# Shaping a minibinder for a DUF3219 protein

The starting design is an 85-residue minibinder that rests a helix and a strand against its target, a DUF3219 domain-containing protein from Bacillales. Nothing here is measured in a lab: all structures and outcomes are computed predictions.

Target sequence: MVRNIVLNDTEIEVKHYDRKTEEGHQVVSFIFDVTSEEYHDVTVLLYKGTFDTRIPEEGLDFRGTIINYSTSLDNLYEEGQTGEFRVTLQEV

Starting binder: NSFFEEFVRFLLRGEFYARLKDGKLYEVVVKRDKETGELTITASDGEEVYEIVLSEDELEEALDARPDVDPHEVILEFFGDLIEQ

The predicted pose of the binder on its target:
């Protein structure tokens, strides 16, 4: 089971991972939690939109761009928590 | 490219979900008008839809006024008074 994805040298620990190939291109979906300490740096990274993507456990390396994202901010009113990010990348 | 331009491009690629003070989960979507450049921000709980329209300048000013606050939270605050009924 894939536990880590690397975007532009930033390692992200994932709690869900799915990969498929569509018309010869990798399409990867993953879910991860972000703490209040990580949130700023992670969002700055994600806002770039396109990344050198590595999945070491599968020996996979491709340039991917975000085709869909979803983020949950359920904990906006609780100290010390931020959100959950769901991201889908497609190989460019 | 500026942070603001990158953030808007990111917003336009998806949606985000937030639970607001009324306890309901809202799907928030941002669209840009092709002719005016105005941003339409829609929050929906599946039954009701709340909508605000901002210029890019208005959103940028709001983000610049609170640079230490998550930009998603800044957007959600535009809905705070509308939904707190």
């Amino acid at each position: 089971m894939v536990r880590n994805i690397v975007l532009n040298d930033t390692e992200i620990e994932v709690k869900h991972y799915d990969r498929k190939t569509e018309e010869g291109h990798q399409v990867v979906s993953f879910i991860f939690d972000v703490t209040s300490e990580e949130y700023h740096d992670v969002t700055v990274l994600l806002y770039k939109g396109t990344f050198d993507t590595r999945i070491p456990e599968e020996g996979l390396d491709f340039r991917g761009t975000i085709i869909n994202y979803s983020t949950s901010l359920d904990n906006l009113y609780e100290e010390g928590q931020t959100g959950e990010f769901r991201v889908t990348l497609q190989e460019v | 490219n500026s942070f603001f331009e990158e953030f808007v491009r990111f917003l336009l690629r998806g949606e985000f979900y937030a639970r607001l003070k009324d306890g309901k989960l809202y799907e928030v979507v941002v669209k840009r008008d092709k002719e005016t450049g105005e941003l339409t921000i829609t929050a929906s709980d599946g039954e009701e839809v709340y909508e605000i329209v901002l210029s890019e300048d208005e959103l940028e000013e709001a983000l610049d006024a609170r640079p230490d606050v998550d930009p998603h939270e800044v957007i959600l605050e535009f809905f705070g008074d509308l939904i707190e009924q």

On binder helix 1, F3, E6, F7 and F10 gather around target Y47, and F10 also reaches target L46, I66 and Y69. On strand 1, binder E15 and Y17 form backbone hydrogen bonds with target Y69, T71 and L73. Farther along, binder D70 meets target Y39, and binder H72 lies against target Y47 and L73.

Each mutant is made from the running best, initially the starting design, and compared with it. All changes are in the binder.

## Helices 1 and 3 and their neighbors

Would the binder bind better or worse after F10L and R13M?

Result: Worse, the prediction suggests. In helix 1, F10 loses its well-surrounded ring, and R13, which only grazes the target, loses its charge. The mutant cannot be placed reliably, and this comparison cannot separate the two changes.

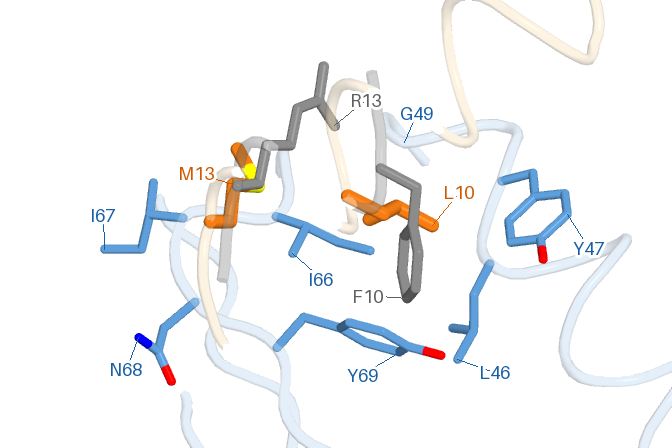
F10L and R13M near target L46, Y47, I66 and Y69, with old side chains gray, new ones orange and target residues blue. Here and below, any dashes link polar atoms that lie close in one sampled model; a bond that most other predictions lack is treated as absent in the text.

Should the E73M and L76V mutant bind worse than the running best?

Result: No, it is predicted to bind about equally. Both original helix 3 residues merely brush target L76. Binder M73 now leans on target Y77, but binder K21 lets go of it, perhaps an even trade. Binder V76 makes no lasting contact. Neither change is kept.

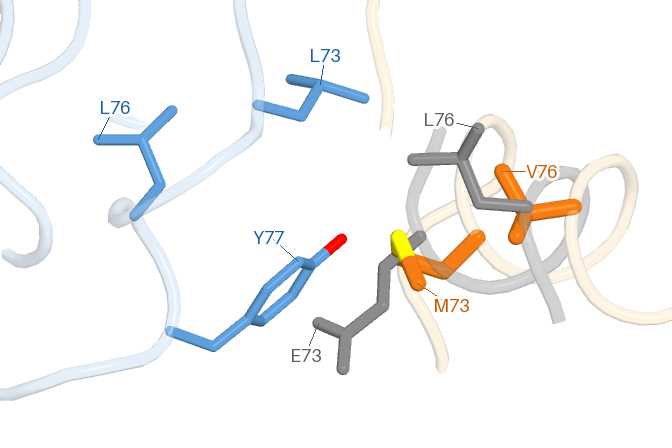
E73M and L76V near target L73, L76 and Y77.

Would R13K make the binder better?

Result: Probably, yes, and R13K joins the running best. Where arginine skims the surface, lysine packs against target I66 and hydrogen-bonds to its backbone, while its own backbone bonds to target N68 and Y69. The charge is unchanged, so the slimmer side chain may let the helix end settle closer. Binder H72 loses touch with target Y47.

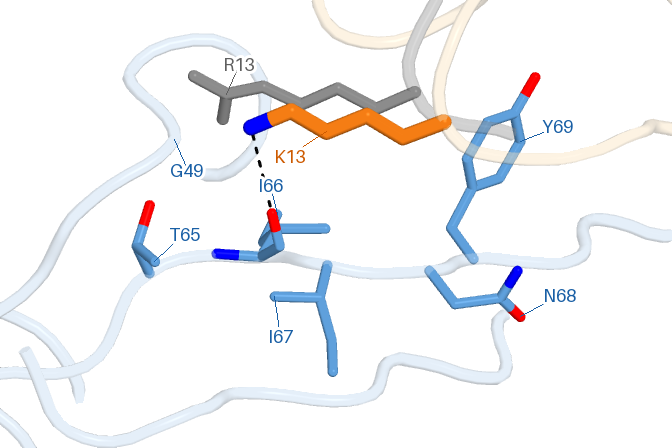
R13K beside target I66, N68 and Y69.

Does D70E give better affinity than the running best has?

Result: No, far poorer predicted affinity. In its loop, binder D70 rests against target Y39 and hydrogen-bonds to it. Glutamate keeps the charge but adds a carbon, which may fit poorly in this version of the binder. No dependable complex emerges to confirm that.

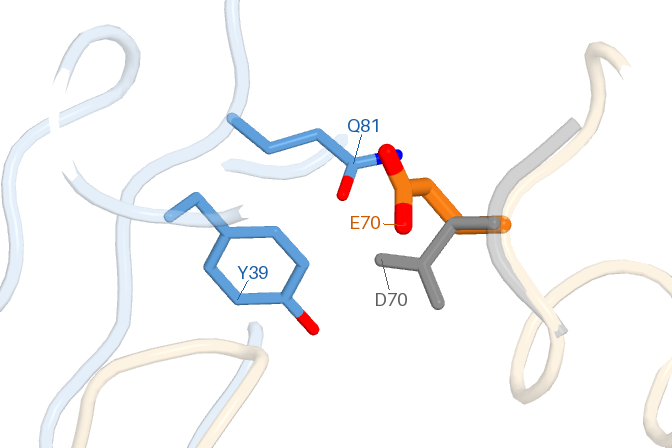
D70E, overlaid on the earlier design's pose, near target Y39 and Q81.

Do K13R and G14M cost us anything in binding?

Result: Yes, much predicted binding is lost. The mutant gives up the lysine that engages target I66, adds bulk at the start of strand 1 near target N68 and Y69, and has no clear placement. The starting design does dock with R13, so suspicion falls on losing the small, flexible glycine.

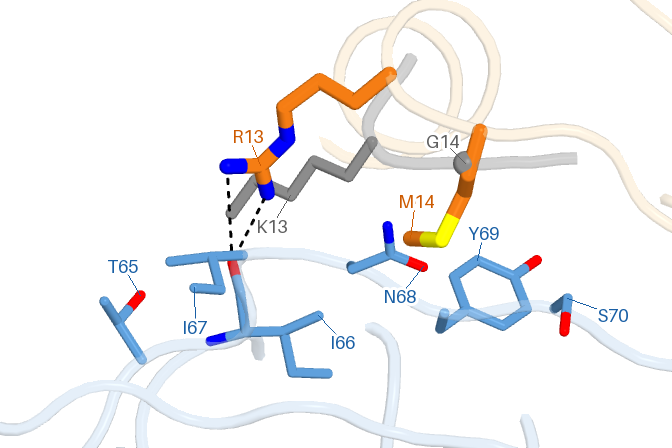
K13R and G14M beside target I66, N68 and Y69.

## The helix 1 face and strand 1

Would binding be better or worse after E6Y?

Result: Far worse, according to the prediction. In the running best, binder E6 lies against target Y47 and K48 and forms a salt bridge with the lysine. Bulky, neutral tyrosine cannot supply that charge pairing, which may be why no convincing complex forms.

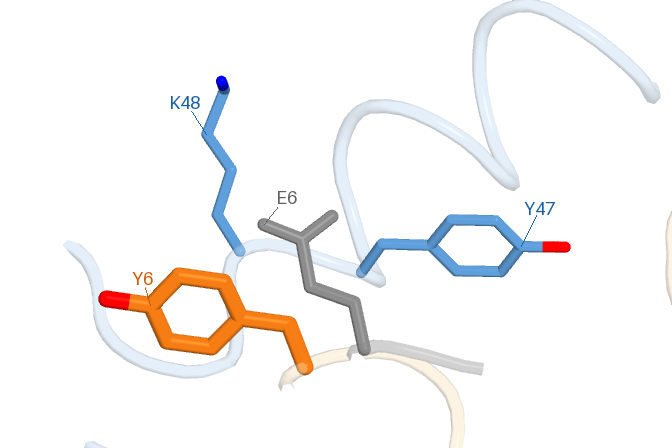
E6Y beside target Y47 and K48.

Should E6Y with F16S bind worse than the running best?

Result: Yes, it is expected to bind far worse. Besides removing the salt bridge, this mutant strips away the strand 1 ring that covers target T71 and L73. Its placement is uncertain, and since E6Y alone does great harm, the effect of F16S remains unknown.

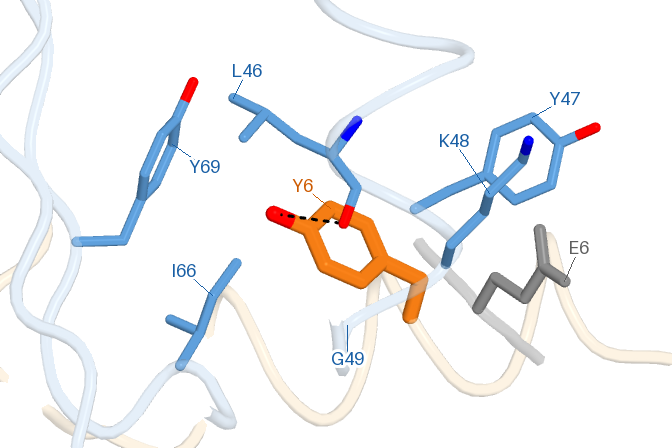
E6Y in the double mutant, near target Y47, K48 and Y69.

Would F10L alone improve the binder?

Result: Probably not; it looks far worse. Binder F10 spans helical target residues L46 and Y47 and strand residues I66 and Y69. Leucine is also hydrophobic, yet yields no reliable fit, suggesting that this site needs the ring's size and flat shape.

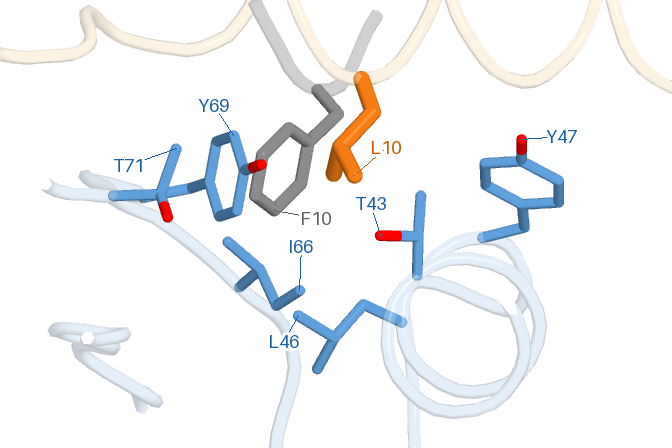
F10L among target L46, Y47, I66 and Y69.

Does E15T give better affinity than the running best has?

Result: No, poorer predicted affinity. Binder E15 pairs its backbone with target Y69 and T71 and also hydrogen-bonds to target S70. Threonine usually suits strands but may be too short for that last bond. The mutant's position is too uncertain to tell.

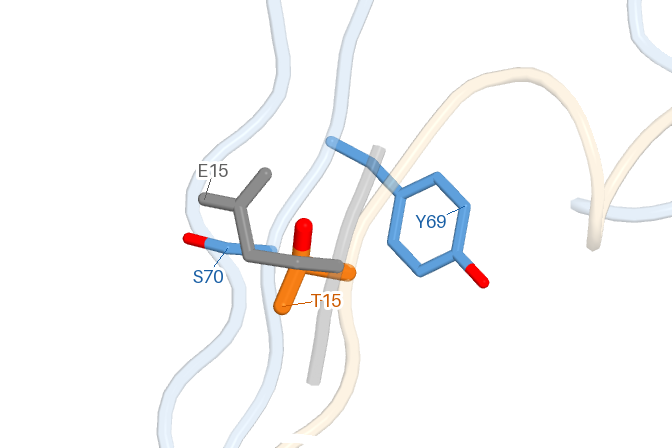
E15T beside target Y69 and S70.

Does F10R cost us any binding?

Result: Yes, the predicted loss is large. Arginine brings a charge to the hydrophobic patch that phenylalanine fills between target L46, Y47, I66 and Y69. Burying it is probably costly, and no trustworthy arrangement appears.

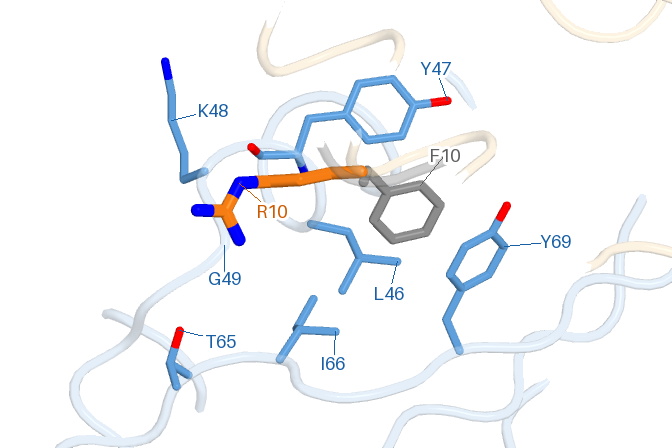
F10R, overlaid on the earlier design's pose, among target L46, Y47, I66 and Y69.

## Around target Y39 and Y47

Would the binder bind better or worse after H72F?

Result: Far better, by prediction, and H72F is carried forward. The helix 3 histidine contacts only target L73, whereas phenylalanine reaches both L73 and Y47. A larger, nonpolar ring plausibly bridges these hydrophobic side chains more fully. Binder E73 also settles against target Y77.

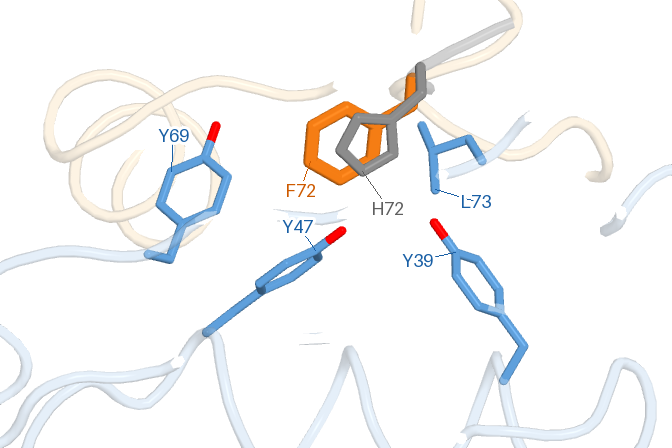
H72F near target Y47, Y69 and L73.

Should the E6W and F10L mutant bind worse than the running best?

Result: Yes, far worse in the prediction. Helix 1 loses both its salt bridge to target K48 and its ring against target L46 and I66, and no credible docking remains. Both losses echo earlier mutants, though the share due to E6W is not isolated.

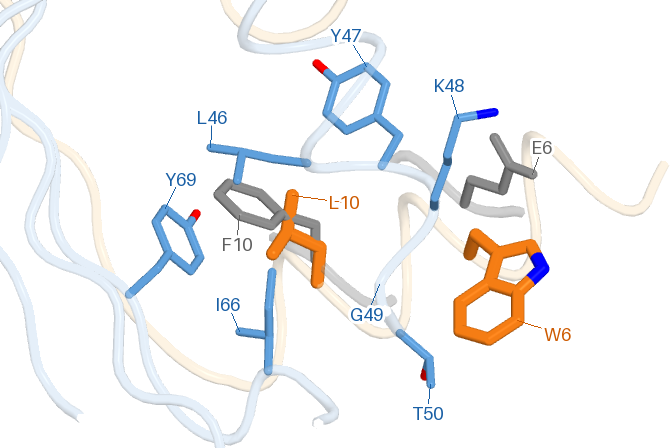
E6W and F10L near target L46, Y47, K48 and I66.

Would D45N with D70E make the binder better?

Result: Probably, yes, and both enter the running best. Binder loop position 45 has no stable target contact before or after. Binder E70 still lies against target Y39, but now also touches target H40 and moves its hydrogen bond there. Binder E6, Y17 and F72 gain packing with target K48, S72 and Y69, respectively.

D70E alone fares far worse in the earlier design, so context seems to matter. Binder F72 or N45 may help accommodate the longer side chain, but neither new change can take sole credit.

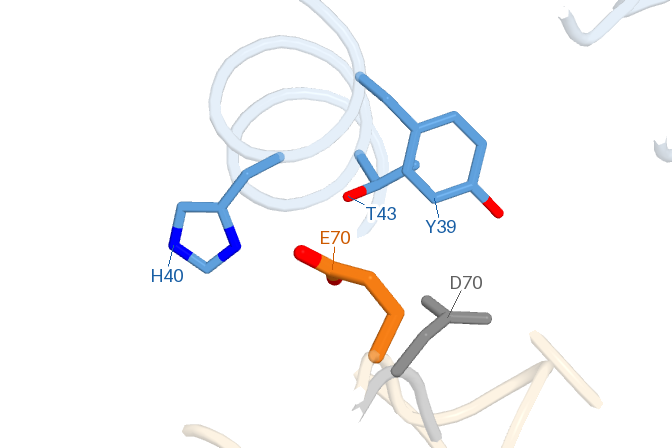
D70E beside target Y39, H40 and T43.

Does F72I give better affinity than the running best has?

Result: No, about equal predicted affinity, so F72 stays. Isoleucine holds target L73 but gives up target Y47 and Y69. Binder F16 also releases target L73, while binder E73 gains a hydrogen bond to target Y77, possibly compensating. Hydrophobic character may matter more here than a ring.

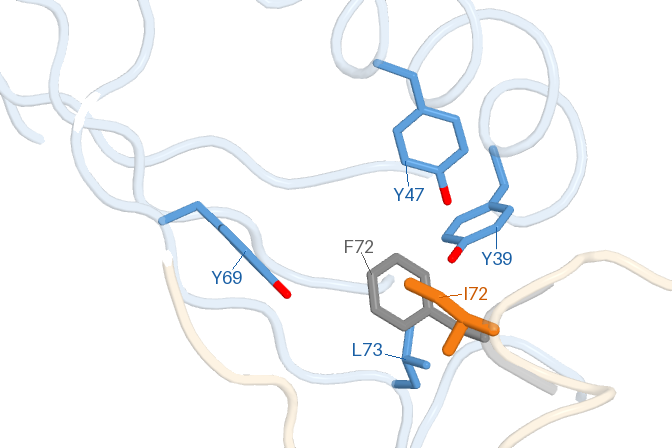
F72I near target Y47, Y69 and L73.

## Along the strands and back to helix 1

Does Y17D cost us anything in binding?

Result: Yes, predicted binding drops. Strand 1 keeps its backbone bonds to target T71 and L73, but the ring's contact with target S72 disappears, as does the bond from binder E15 to target S70. Side chains apparently add something beyond backbone pairing.

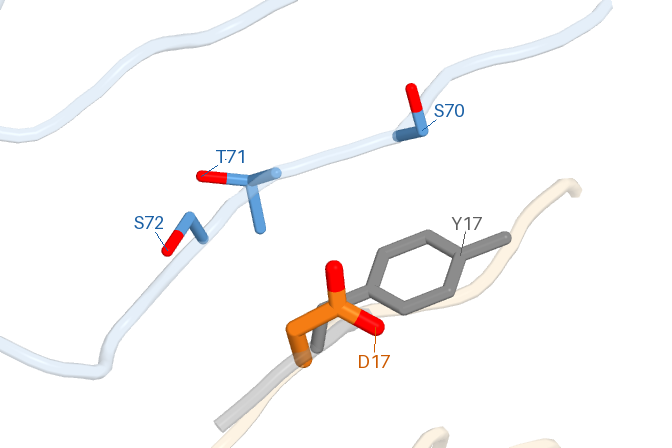
Y17D beside target S70, T71 and S72.

Would binding be better or worse after F7E?

Result: Far worse, as modelled. Binder F7 belongs to the helix 1 cluster around target Y47. A charged glutamate probably disrupts that aromatic packing, and the binder finds no well-defined position.

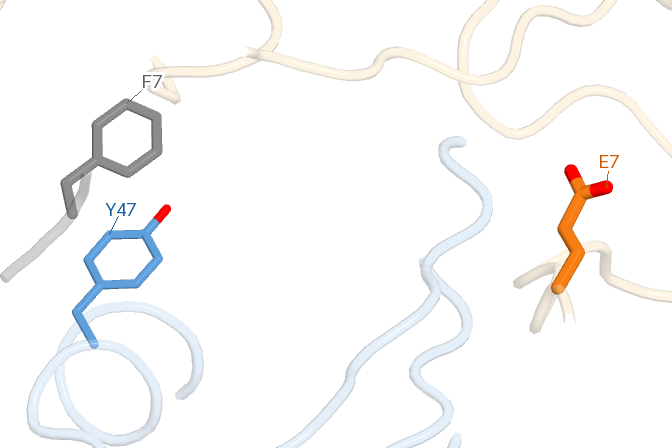
F7E, overlaid on the earlier design's pose, beside target Y47.

Should the L25R mutant bind worse than the running best?

Result: No, predicted binding is similar, and the change is not kept. The strand 2 leucine has no persistent target contact, whereas arginine hydrogen-bonds to target S72 and forms a salt bridge with target D74. Binder R19 gains a backbone bond to that aspartate, while binder K13 loses packing against target Y69. The contacts do not clearly explain the lack of gain.

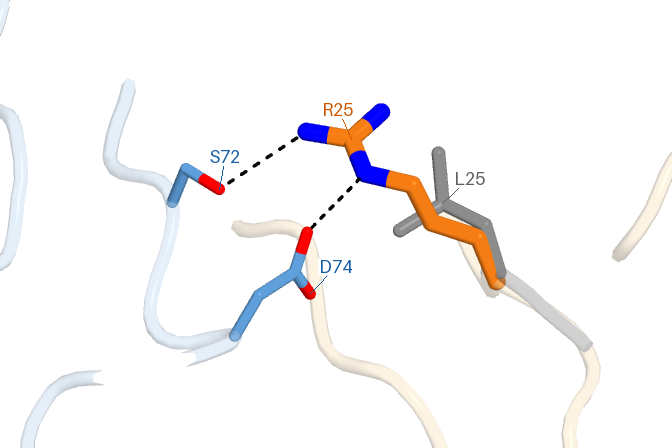
L25R beside target S72 and D74.

## What this target wants

The best design carries R13K, D45N, D70E and H72F and is predicted to bind far better than the start.

Final binder: NSFFEEFVRFLLKGEFYARLKDGKLYEVVVKRDKETGELTITASNGEEVYEIVLSEDELEEALDARPDVEPFEVILEFFGDLIEQ

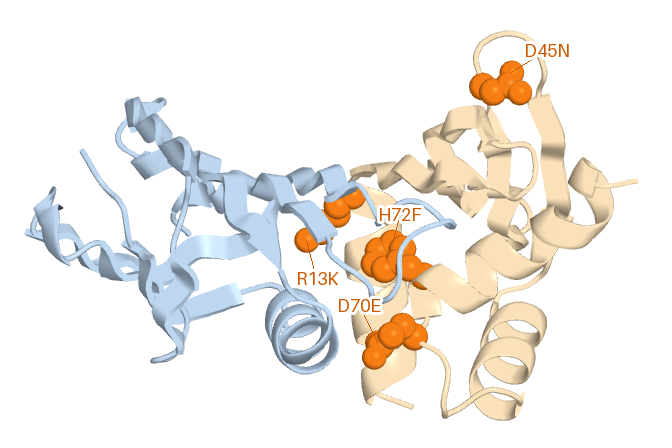
The whole final complex, with the target pale blue, the binder pale orange and side chains that differ from the start as orange spheres.

The predictions favor an aromatic helix face around target Y47, especially binder F7 and F10, with acidic E6 alongside to pair with target K48. They prefer lysine to arginine at binder position 13, near target I66, and a hydrophobic residue at binder position 72, against target L73, where phenylalanine and isoleucine fare similarly.

Along target Y69 to L73, they favor backbone pairing supported by the side chains of binder E15 and Y17. Binder F16 packs here too, but is never changed alone. Glutamate at binder position 70, reaching target H40, is favored only in the design that also has N45 and F72.

The predictions argue against shrinking binder F10, putting charge at F7 or F10, making E6 aromatic, shortening E15 or Y17, and probably enlarging G14. Extra contacts from binder positions 25 and 73 bring no clear predicted benefit.